# Side-chain replacements in a minibinder against an archease domain

The target was an Archease domain-containing protein from the Patescibacteria group.

Target sequence: MPYKINEHIADIRIAARGRNLEQLFTDAFLGMMYILKPVQKFLPEKIEREISLEAIDTTALLVDFLNETLSLANANKEFYTHVIFYKIQPTSLRAKLFGVSTESFHRDIKDVTYHEAEVKQTEDGAWETVIVFPR

Starting binder sequence: MSKEEKFSKLLIENAVLYAAMQAFNQELREKYDEKVEEYFKKNSKKYWEKVKKSGKSIEEVAEEVLEKEVEEVLNQ

Predicted complex (target, then binder):
Amino acid sequence: MPYKINEHIADIRIAARGRNLEQLFTDAFLGMMYILKPVQKFLPEKIEREISLEAIDTTALLVDFLNETLSLANANKEFYTHVIFYKIQPTSLRAKLFGVSTESFHRDIKDVTYHEAEVKQTEDGAWETVIVFPR
Amino acid sequence: MSKEEKFSKLLIENAVLYAAMQAFNQELREKYDEKVEEYFKKNSKKYWEKVKKSGKSIEEVAEEVLEKEVEEVLNQ
């Protein structure tokens, strides 16, 4: 009789860091877009999207920003390569995403969990976080 | 703009996109952008000669070059 294997898929985790909130949010954004792995499209359409958010704290702001970005990417089939923040404060931001159209993504990522997310400053004043993508 | 200039611009723009898909943070992104821009600015003419010899469209040759070459450039 063949052996039955129960597989379970671990969460994907990335670490992000920045010397200020803008750089932290940018590194987290780039890490997330890297994880998505777009299916390459030649001569893609250029895309711009705006995001405006308020949250109760900075950890929630980051998770909300990443989730909104994921939602836009999945809903519109868009891969974002760059972000500009017109405003970034501990509990609010305004940003513009820049990217390209894609056919699909190699990785099926729907959201970022609030669980275990924590934006922290280190003793040297840098910002860091861990970002968890549930399967 | 000449056909050669259009090819070179297309190649560089898409190489930067391909490289961006490989970069997971801002430091790496800046490094990769520099590598691919420098390489393809210096080398696009040899790939343009491929366009002229093959009879393929500029888009077809650019796509083939990008599939084969960007990862190699980033690993140099």
């Amino acid at each position: 009789m063949p052996y039955k294997i129960n597989e379970h898929i671990a969460d994907i985790r990335i670490a992000a860091r920045g010397r200020n909130l803008e750089q932290l949010f940018t590194d987290a954004f780039l890490g997330m877009m890297y994880i998505l792995k777009p299916v390459q499209k030649f001569l893609p359409e250029k895309i711009e999207r705006e995001i405006s958010l308020e949250a109760i704290d900075t950890t929630a702001l980051l998770v909300d920003f990443l989730n909104e970005t994921l939602s836009l990417a999945n809903a519109n089939k868009e891969f974002y390569t760059h972000v500009i923040f017109y405003k970034i404060q501990p509990t609010s931001l305004r940003a513009k995403l820049f990217g390209v159209s894609t056919e699909s993504f190699h990785r099926d990522i729907k959201d970022v969990t609030y669980h275990e997310a924590e934006v922290k400053q280190t003793e040297d004043g840098a910002w860091e976080t861990v970002i968890v993508f549930p399967r | 703009m000449s056909k050669e200039e259009k090819f070179s611009k297309l190649l560089i723009e898409n190489a930067v996109l391909y490289a961006a898909m490989q970069a997971f943070n801002q430091e790496l992104r800046e490094k990769y952008d520099e590598k691919v821009e420098e390489y393809f600015k210096k080398n696009s003419k040899k790939y343009w000669e491929k366009v002229k010899k093959s009879g393929k469209s500029i888009e077809e040759v650019a796509e083939e070059v990008l599939e084969k070459e960007v990862e190699e450039v980033l690993n140099q």

All structures and binding changes described here were computed rather than measured.

Step 1. The replacements N14Q, Y18N and N25S were made together. In the binder's first helix, N14 had rested on target F42 and Y18 on target Q40, while loop residue N25 had grazed target D27 and L30. With these changes, the binder was predicted to grip the target far worse than the starting design, which remained the current lead. No reliable bound arrangement emerged. Losing the broad tyrosine ring may have cost packing, but its effect could not be separated from the others.

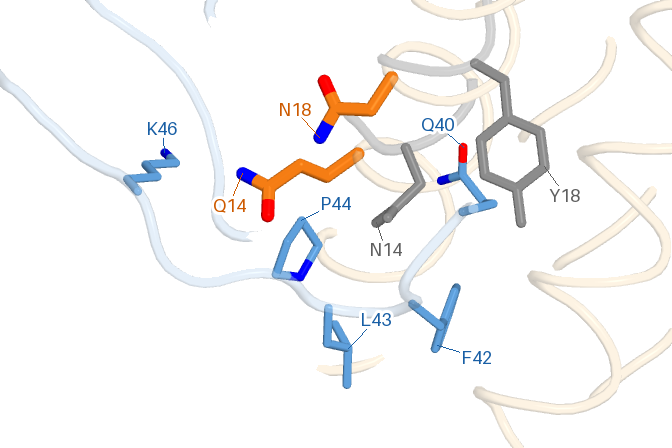
N14Q and Y18N are overlaid on the earlier pose near target Q40, F42, L43, P44 and K46, with old side chains gray, new ones orange and target residues blue. These views use one predicted model apiece and draw its polar contacts as dashes; some don't hold up in repeat predictions, and the text doesn't count them.

Step 2. L66I changed a leucine in the binder's third helix that had lain against target F42. The variant was expected to bind much less avidly than the current lead, and its position on the target became uncertain. Isoleucine is as large and hydrophobic as leucine but branches closer to the backbone, so shape probably mattered beside the target's aromatic ring.

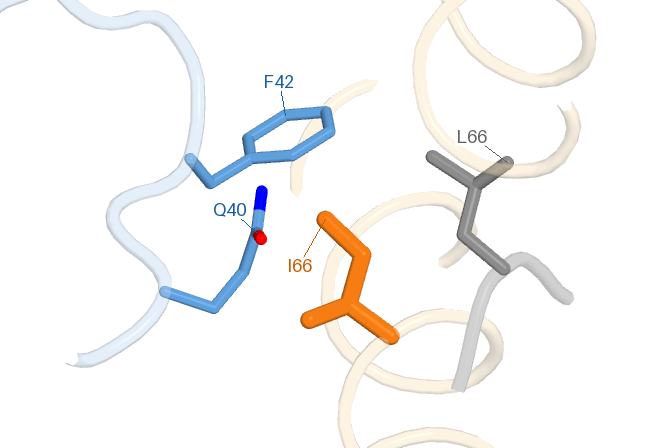
L66I is superimposed on the earlier pose beside target Q40 and F42.

Step 3. A23M lengthened a binder loop residue that had only brushed target L30 and Y34. The bottom line was far poorer predicted binding, with no dependable complex to inspect. A lightly contacting alanine need not have free space beside it, and methionine may have disturbed the shape of the loop.

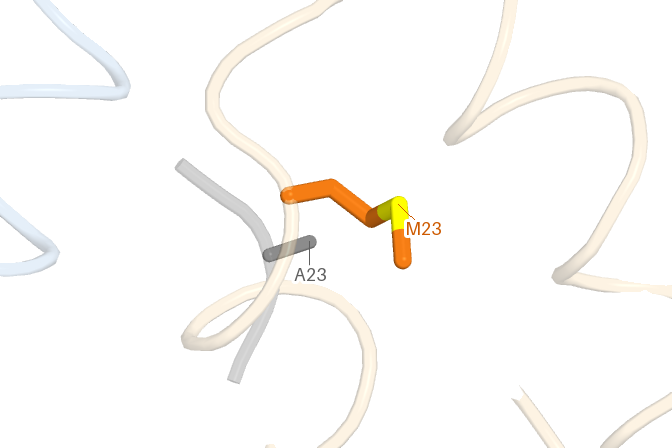
A23M is shown, with no target residue close enough to draw.

Step 4. L10F, L17V and R29Y came together. Binder L10 had touched target F42 and L43, binder L17 had met target P44 and V100, and binder R29, in the second helix, had hydrogen-bonded to the backbone of target T81. The prediction classed this mutant as strongly affinity-reducing and left its placement unresolved. Reshaping the hydrophobic contacts or removing the arginine's hydrogen bond could each have contributed.

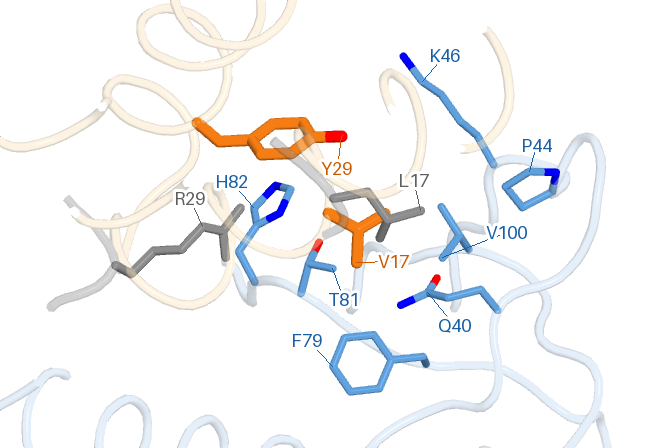
L17V and R29Y appear with target Q40, P44, K46, F79, T81, H82 and V100.

Step 5. A20F put an aromatic ring in the binder's first helix, where alanine had sat against target T81. The modelled grip was far weaker than the current lead's, and the binder found no convincing seat. Alanine lets a helix approach another surface closely, so phenylalanine probably needed more room than this spot offered.

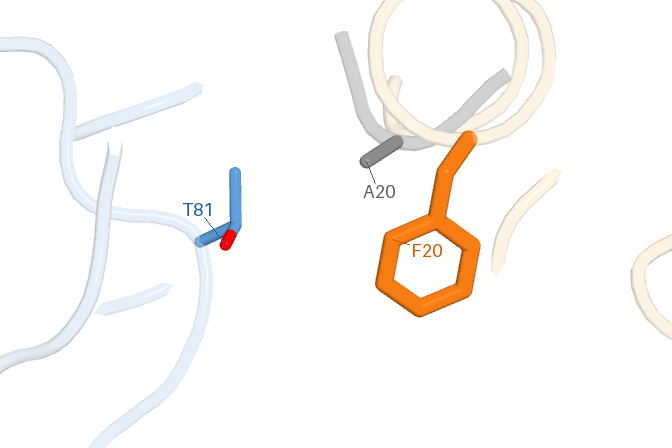
A20F is laid onto the earlier pose next to target T81.

Step 6. N25D and E59R were combined with L66I. Binder N25 had skimmed target D27 and L30; in the third helix, E59 had leaned on target F42 and L43, and L66 on target F42. This binder was expected to bind far less avidly than the current lead, and its contacts could not be assigned. L66I had been very damaging alone, so the result said little about either charge change.

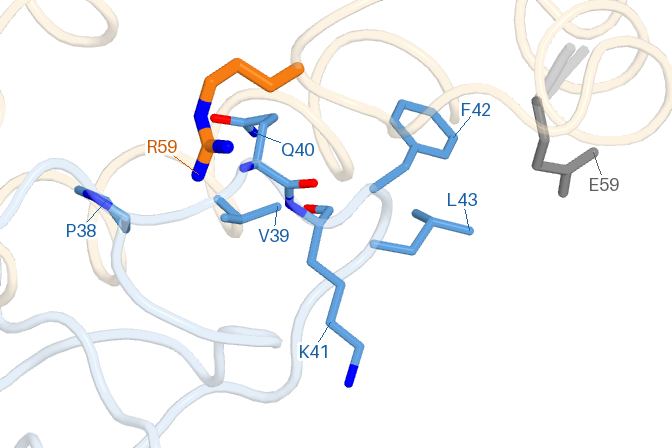
E59R is overlaid on the earlier pose with target P38, V39, Q40, K41, F42 and L43.

Step 7. A23V placed a short, branched side chain at the binder loop position bordering target L30 and Y34. The computed verdict was much poorer binding, without a trustworthy docking arrangement. Valine is smaller than methionine, which suggested that even modest added bulk was hard for this loop to accommodate.

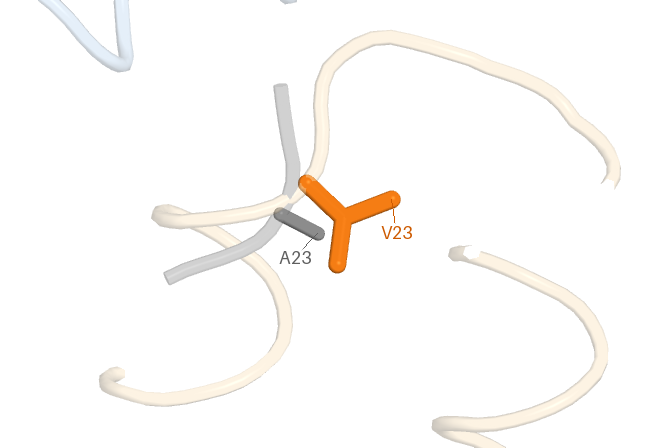
A23V is placed on the earlier pose, with no target residue near enough to draw.

Step 8. N14M, A23W and R29S altered the binder's contact with target F42, its light touch on target L30 and Y34, and its hydrogen bond to target T81, respectively. The mutant was classified as sharply reducing predicted affinity. No bound geometry was secure. Tryptophan fitted the emerging trouble with bulk at binder position 23, although serine may also have been too short to reach the target backbone.

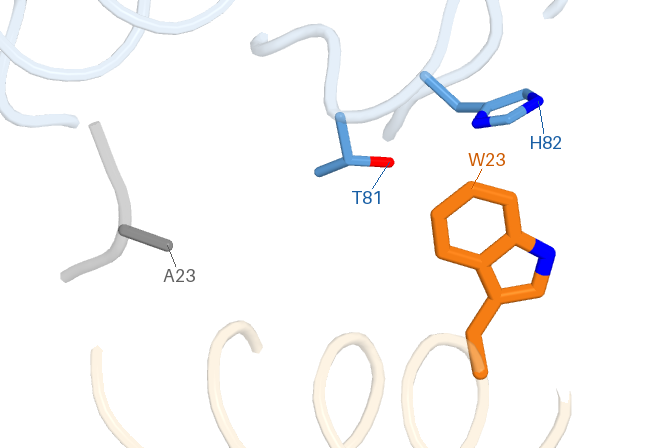
A23W is superimposed on the earlier pose near target T81 and H82.

Step 9. L10Q, N14D and L17F all lay along the binder's first helix. L10 had contacted target F42 and L43, N14 had met target F42, and L17 had covered target P44 and V100. The binder was predicted to hold the target far less well and could not be placed with confidence. Polar glutamine and charged aspartate plausibly suited the hydrophobic target loop poorly, and the new ring may have added crowding.

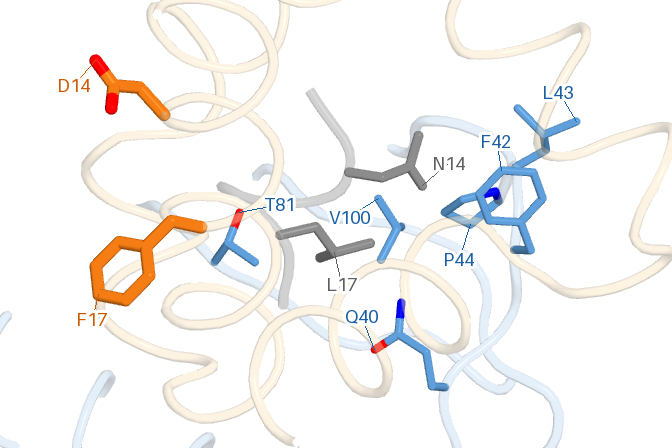
N14D and L17F are overlaid on the earlier pose with target Q40, F42, L43, P44, T81 and V100.

Step 10. A23K introduced a long, positively charged side chain where the binder's alanine had lightly met target L30 and Y34. Binding was expected to be much less avid than the current lead's, and no credible complex resulted. Charged and hydrophobic replacements had now fared alike here, pointing to size or loop conformation more than polarity.

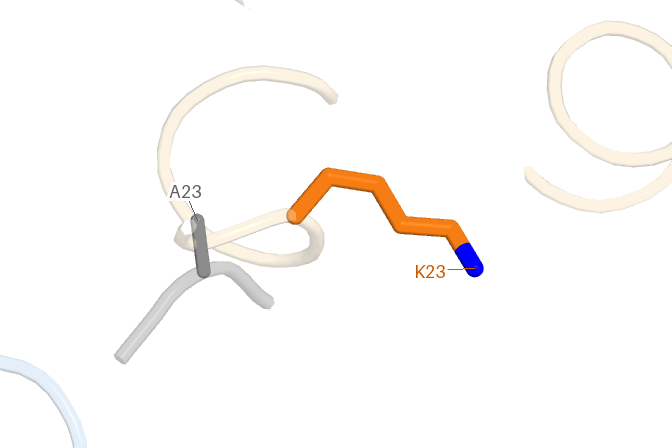
A23K appears without target residues, none being close enough to draw.

Step 11. K3E reversed a charge near the start of the binder's first helix, where lysine had made no persistent contact with the target. The upshot was improved predicted binding, and the variant became the current lead, carrying K3E forward. Glutamate made no lasting contact either, so the interface did not explain the gain. A negative charge near a helix's amino end often stabilizes it, which offered one possible reason.

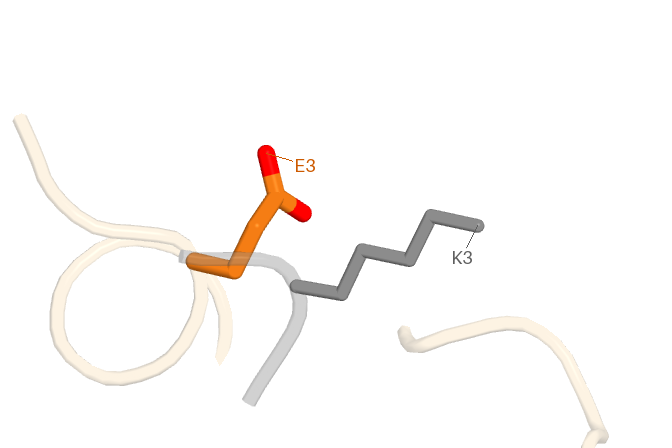
K3E is shown, with no target residue within drawing distance.

Step 12. F24Q replaced a binder loop residue whose ring had lain against target Y34 and whose backbone had hydrogen-bonded to that of target G31. The prediction classed the mutant as affinity-reducing, and it was not kept. Glutamine still touched target Y34, but the backbone bond disappeared. The aromatic ring may have held the loop in position for that bond, showing how a side chain can influence a contact it does not itself make.

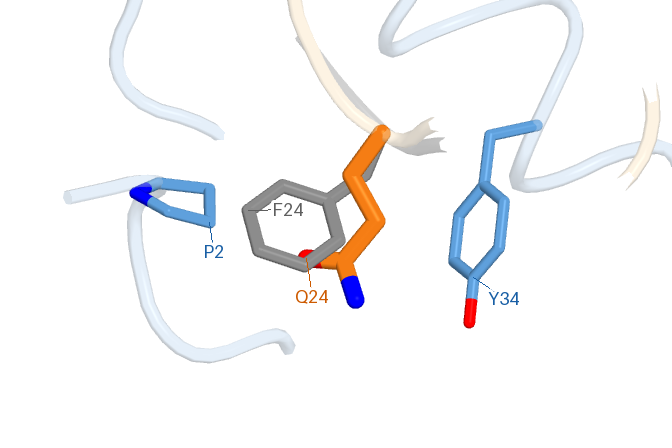
F24Q is shown beside target P2 and Y34.

Step 13. M21Y, A23I and N25M were introduced together. Binder M21, in the first helix, had nestled among target P38, Q40 and F79; binder A23 had grazed target L30 and Y34, and binder N25 target D27 and L30. The predicted grip was far worse than the current lead's, with no settled binding mode. Rigid tyrosine may have fitted less readily than flexible methionine, but enlarging A23 could have been enough by itself.

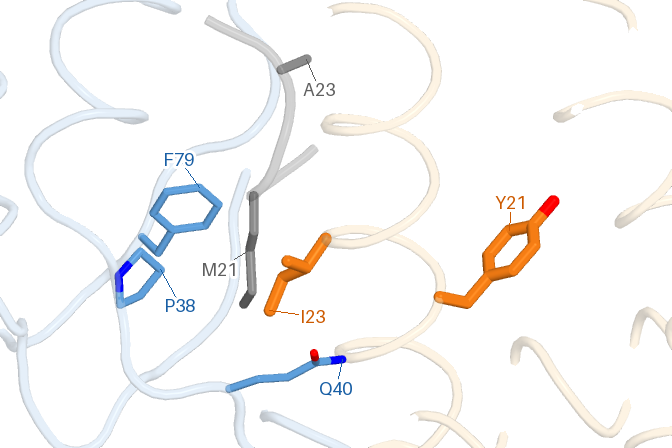
M21Y and A23I are laid onto the earlier pose near target P38, Q40 and F79.

Step 14. R29F exchanged the binder arginine that had bonded to the backbone of target T81 for phenylalanine. The variant was expected to bind far less avidly than the current lead, and its orientation was uncertain. A phenyl ring cannot supply that hydrogen bond, so the position probably needed a polar group, a more flexible side chain, or both.

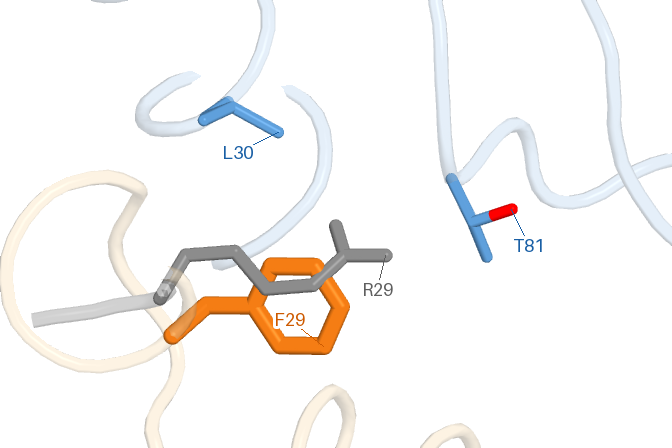
R29F is overlaid on the earlier pose beside target L30 and T81.

Step 15. F24W, R29Q and E59D were made together. Binder F24 had engaged target G31 and Y34, binder R29 had bonded to target T81, and binder E59 had rested on target F42 and L43. The bottom line was greatly improved predicted binding, and all three replacements joined K3E in the current lead. W24 preserved both the backbone bond to target G31 and the packing against target Y34. Q29 kept the hydrogen bond to the backbone of target T81 while also settling against target L30 and H82. The shorter D59 touched target L43 but no longer F42. Elsewhere, binder E63 gained contact with target L43, and binder M21 lost contact with target Q40. A broader ring may have supported the loop better, and glutamine may have combined hydrogen bonding with a snugger fit, but no variant isolated any of these replacements.

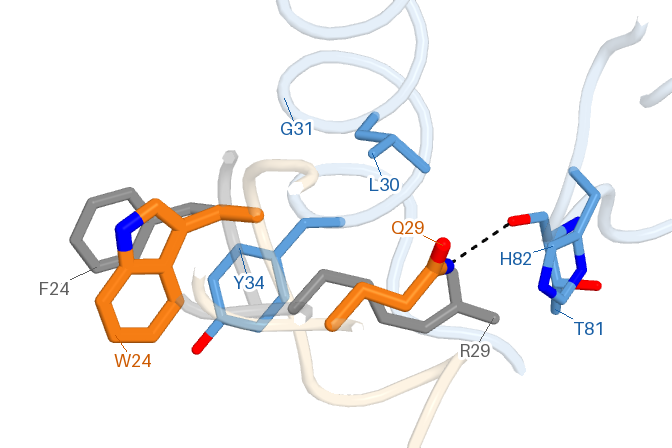
F24W and R29Q appear with target L30, G31, Y34, T81 and H82.

Step 16. A23S, Q29Y and E63K came next. Binder A23 had brushed target L30 and Y34, binder Q29 had engaged target L30, T81 and H82, and binder E63 had lain against target L43. The mutant was classed as strongly lowering predicted affinity, and no reliable contacts could be read. Tyrosine echoed the earlier aromatic replacements at binder position 29, though the serine and the charge reversal remained possible causes.

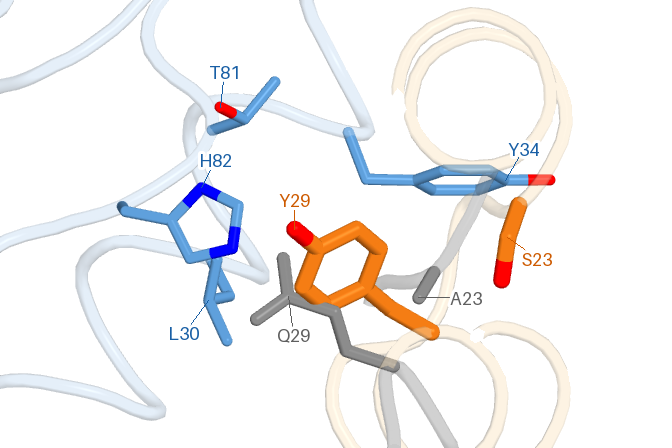
Q29Y and A23S are superimposed on the earlier pose with target L30, Y34, T81 and H82.

Step 17. A23L put leucine in place of the binder alanine at the fringe of target L30 and Y34. With it, the binder was predicted to grip far worse than the current lead and lacked a well-defined placement. The apparent need for a small residue here had persisted with tryptophan as its neighbor.

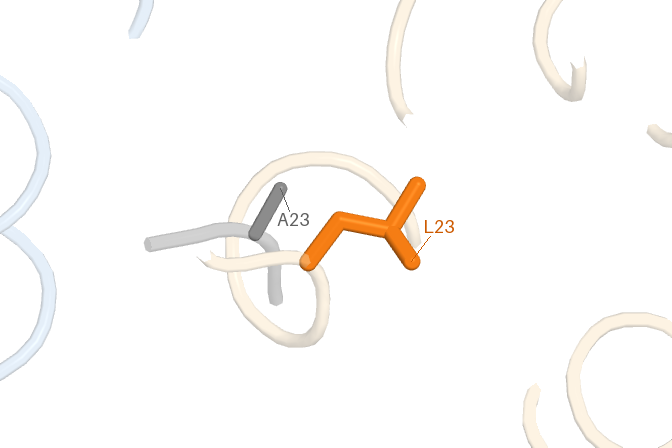
A23L is shown, with no target residue close enough to include.

Step 18. A20S, Q29G and E67L changed one position in each binder helix. A20 had sat on target T81, Q29 had contacted target L30, T81 and H82, and E67 had touched target F42. The variant was expected to bind much less avidly than the current lead. S20 still met target T81, but neither G29 nor L67 held a steady contact. Binder Y18 and V70 also lost target F42, while binder E63 shifted from target L43 to F42. Removing the glutamine side chain and loosening the packing around target F42 probably both hurt, although their shares were unknown.

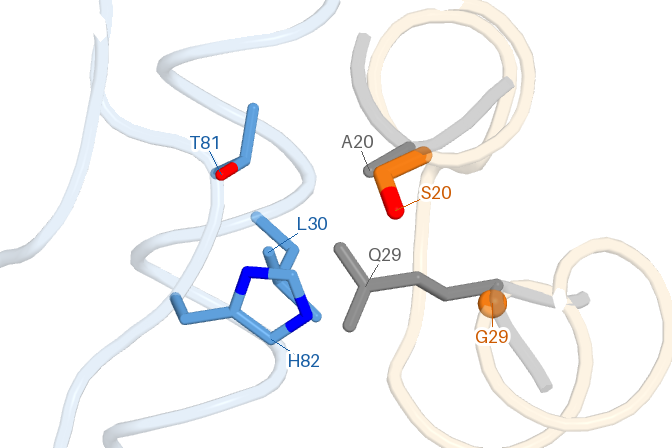
A20S and Q29G are shown with target L30, T81 and H82.

Step 19. L17S, A20F and Q26Y were combined. Binder L17 had lain against target K46 and V100, and binder A20 against target T81; binder Q26 had touched target T26 and used its backbone to hydrogen-bond to target D27. The computed result was far poorer binding, with no dependable arrangement on the target. A20F had already been very costly alone, so the effects of shrinking L17 and enlarging Q26 stayed unresolved.

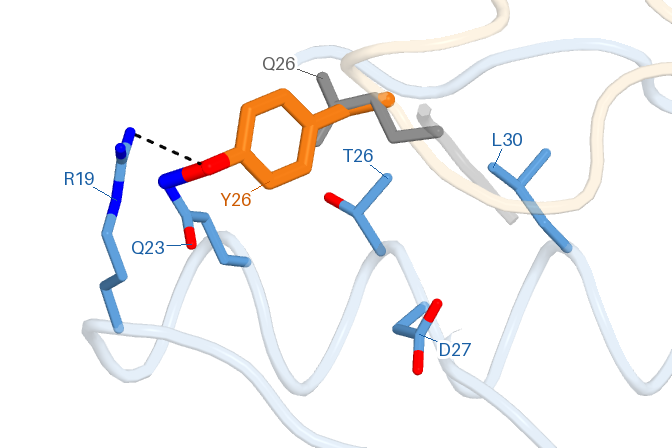
Q26Y appears with target R19, Q23, T26, D27 and L30.

The best design overall came from step 15 and carried K3E, F24W, R29Q and E59D. It was predicted to bind far better than the starting design, with a confidently modelled interface.

Final binder sequence: MSEEEKFSKLLIENAVLYAAMQAWNQELQEKYDEKVEEYFKKNSKKYWEKVKKSGKSIDEVAEEVLEKEVEEVLNQ

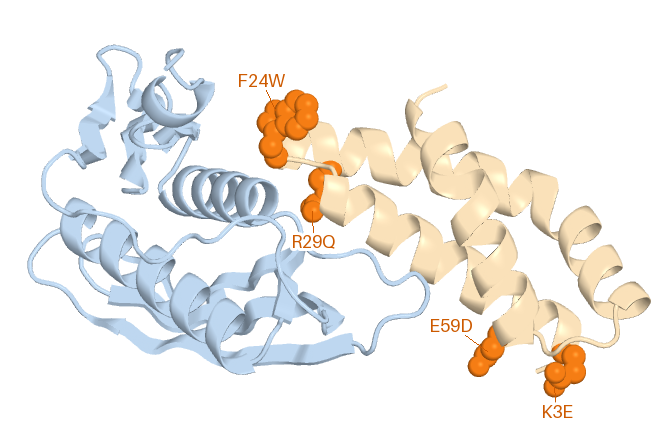
The whole final complex is shown with the target pale blue, the binder pale orange and the side chains that differ from the start as orange spheres.

The predictions favored a binder that enclosed the target's hydrophobic loop residues F42 and L43. Binder Y18, L66, E67 and V70 surrounded target F42, while binder L10, N14, D59 and E63 met target L43. Shape appeared important, since even isoleucine could not stand in for binder L66. Nearby, the binder's aliphatic L17 and M21 together covered target P38, K46, F79 and V100, and binder E13 formed a salt bridge with target K46, though none of these was tested alone.

Against the target's helix and the strand bearing T81, the favored design used an aromatic residue at binder position 24, backbone hydrogen bonds from binder W24 and Q26, and a flexible hydrogen-bonding side chain at binder position 29. Away from the interface, glutamate was preferred to lysine at binder position 3. The predictions favored keeping alanine at binder positions 20 and 23, and argued against a bulky ring at 20, larger side chains at 23, loss of the ring at 24 and an aromatic residue at 29.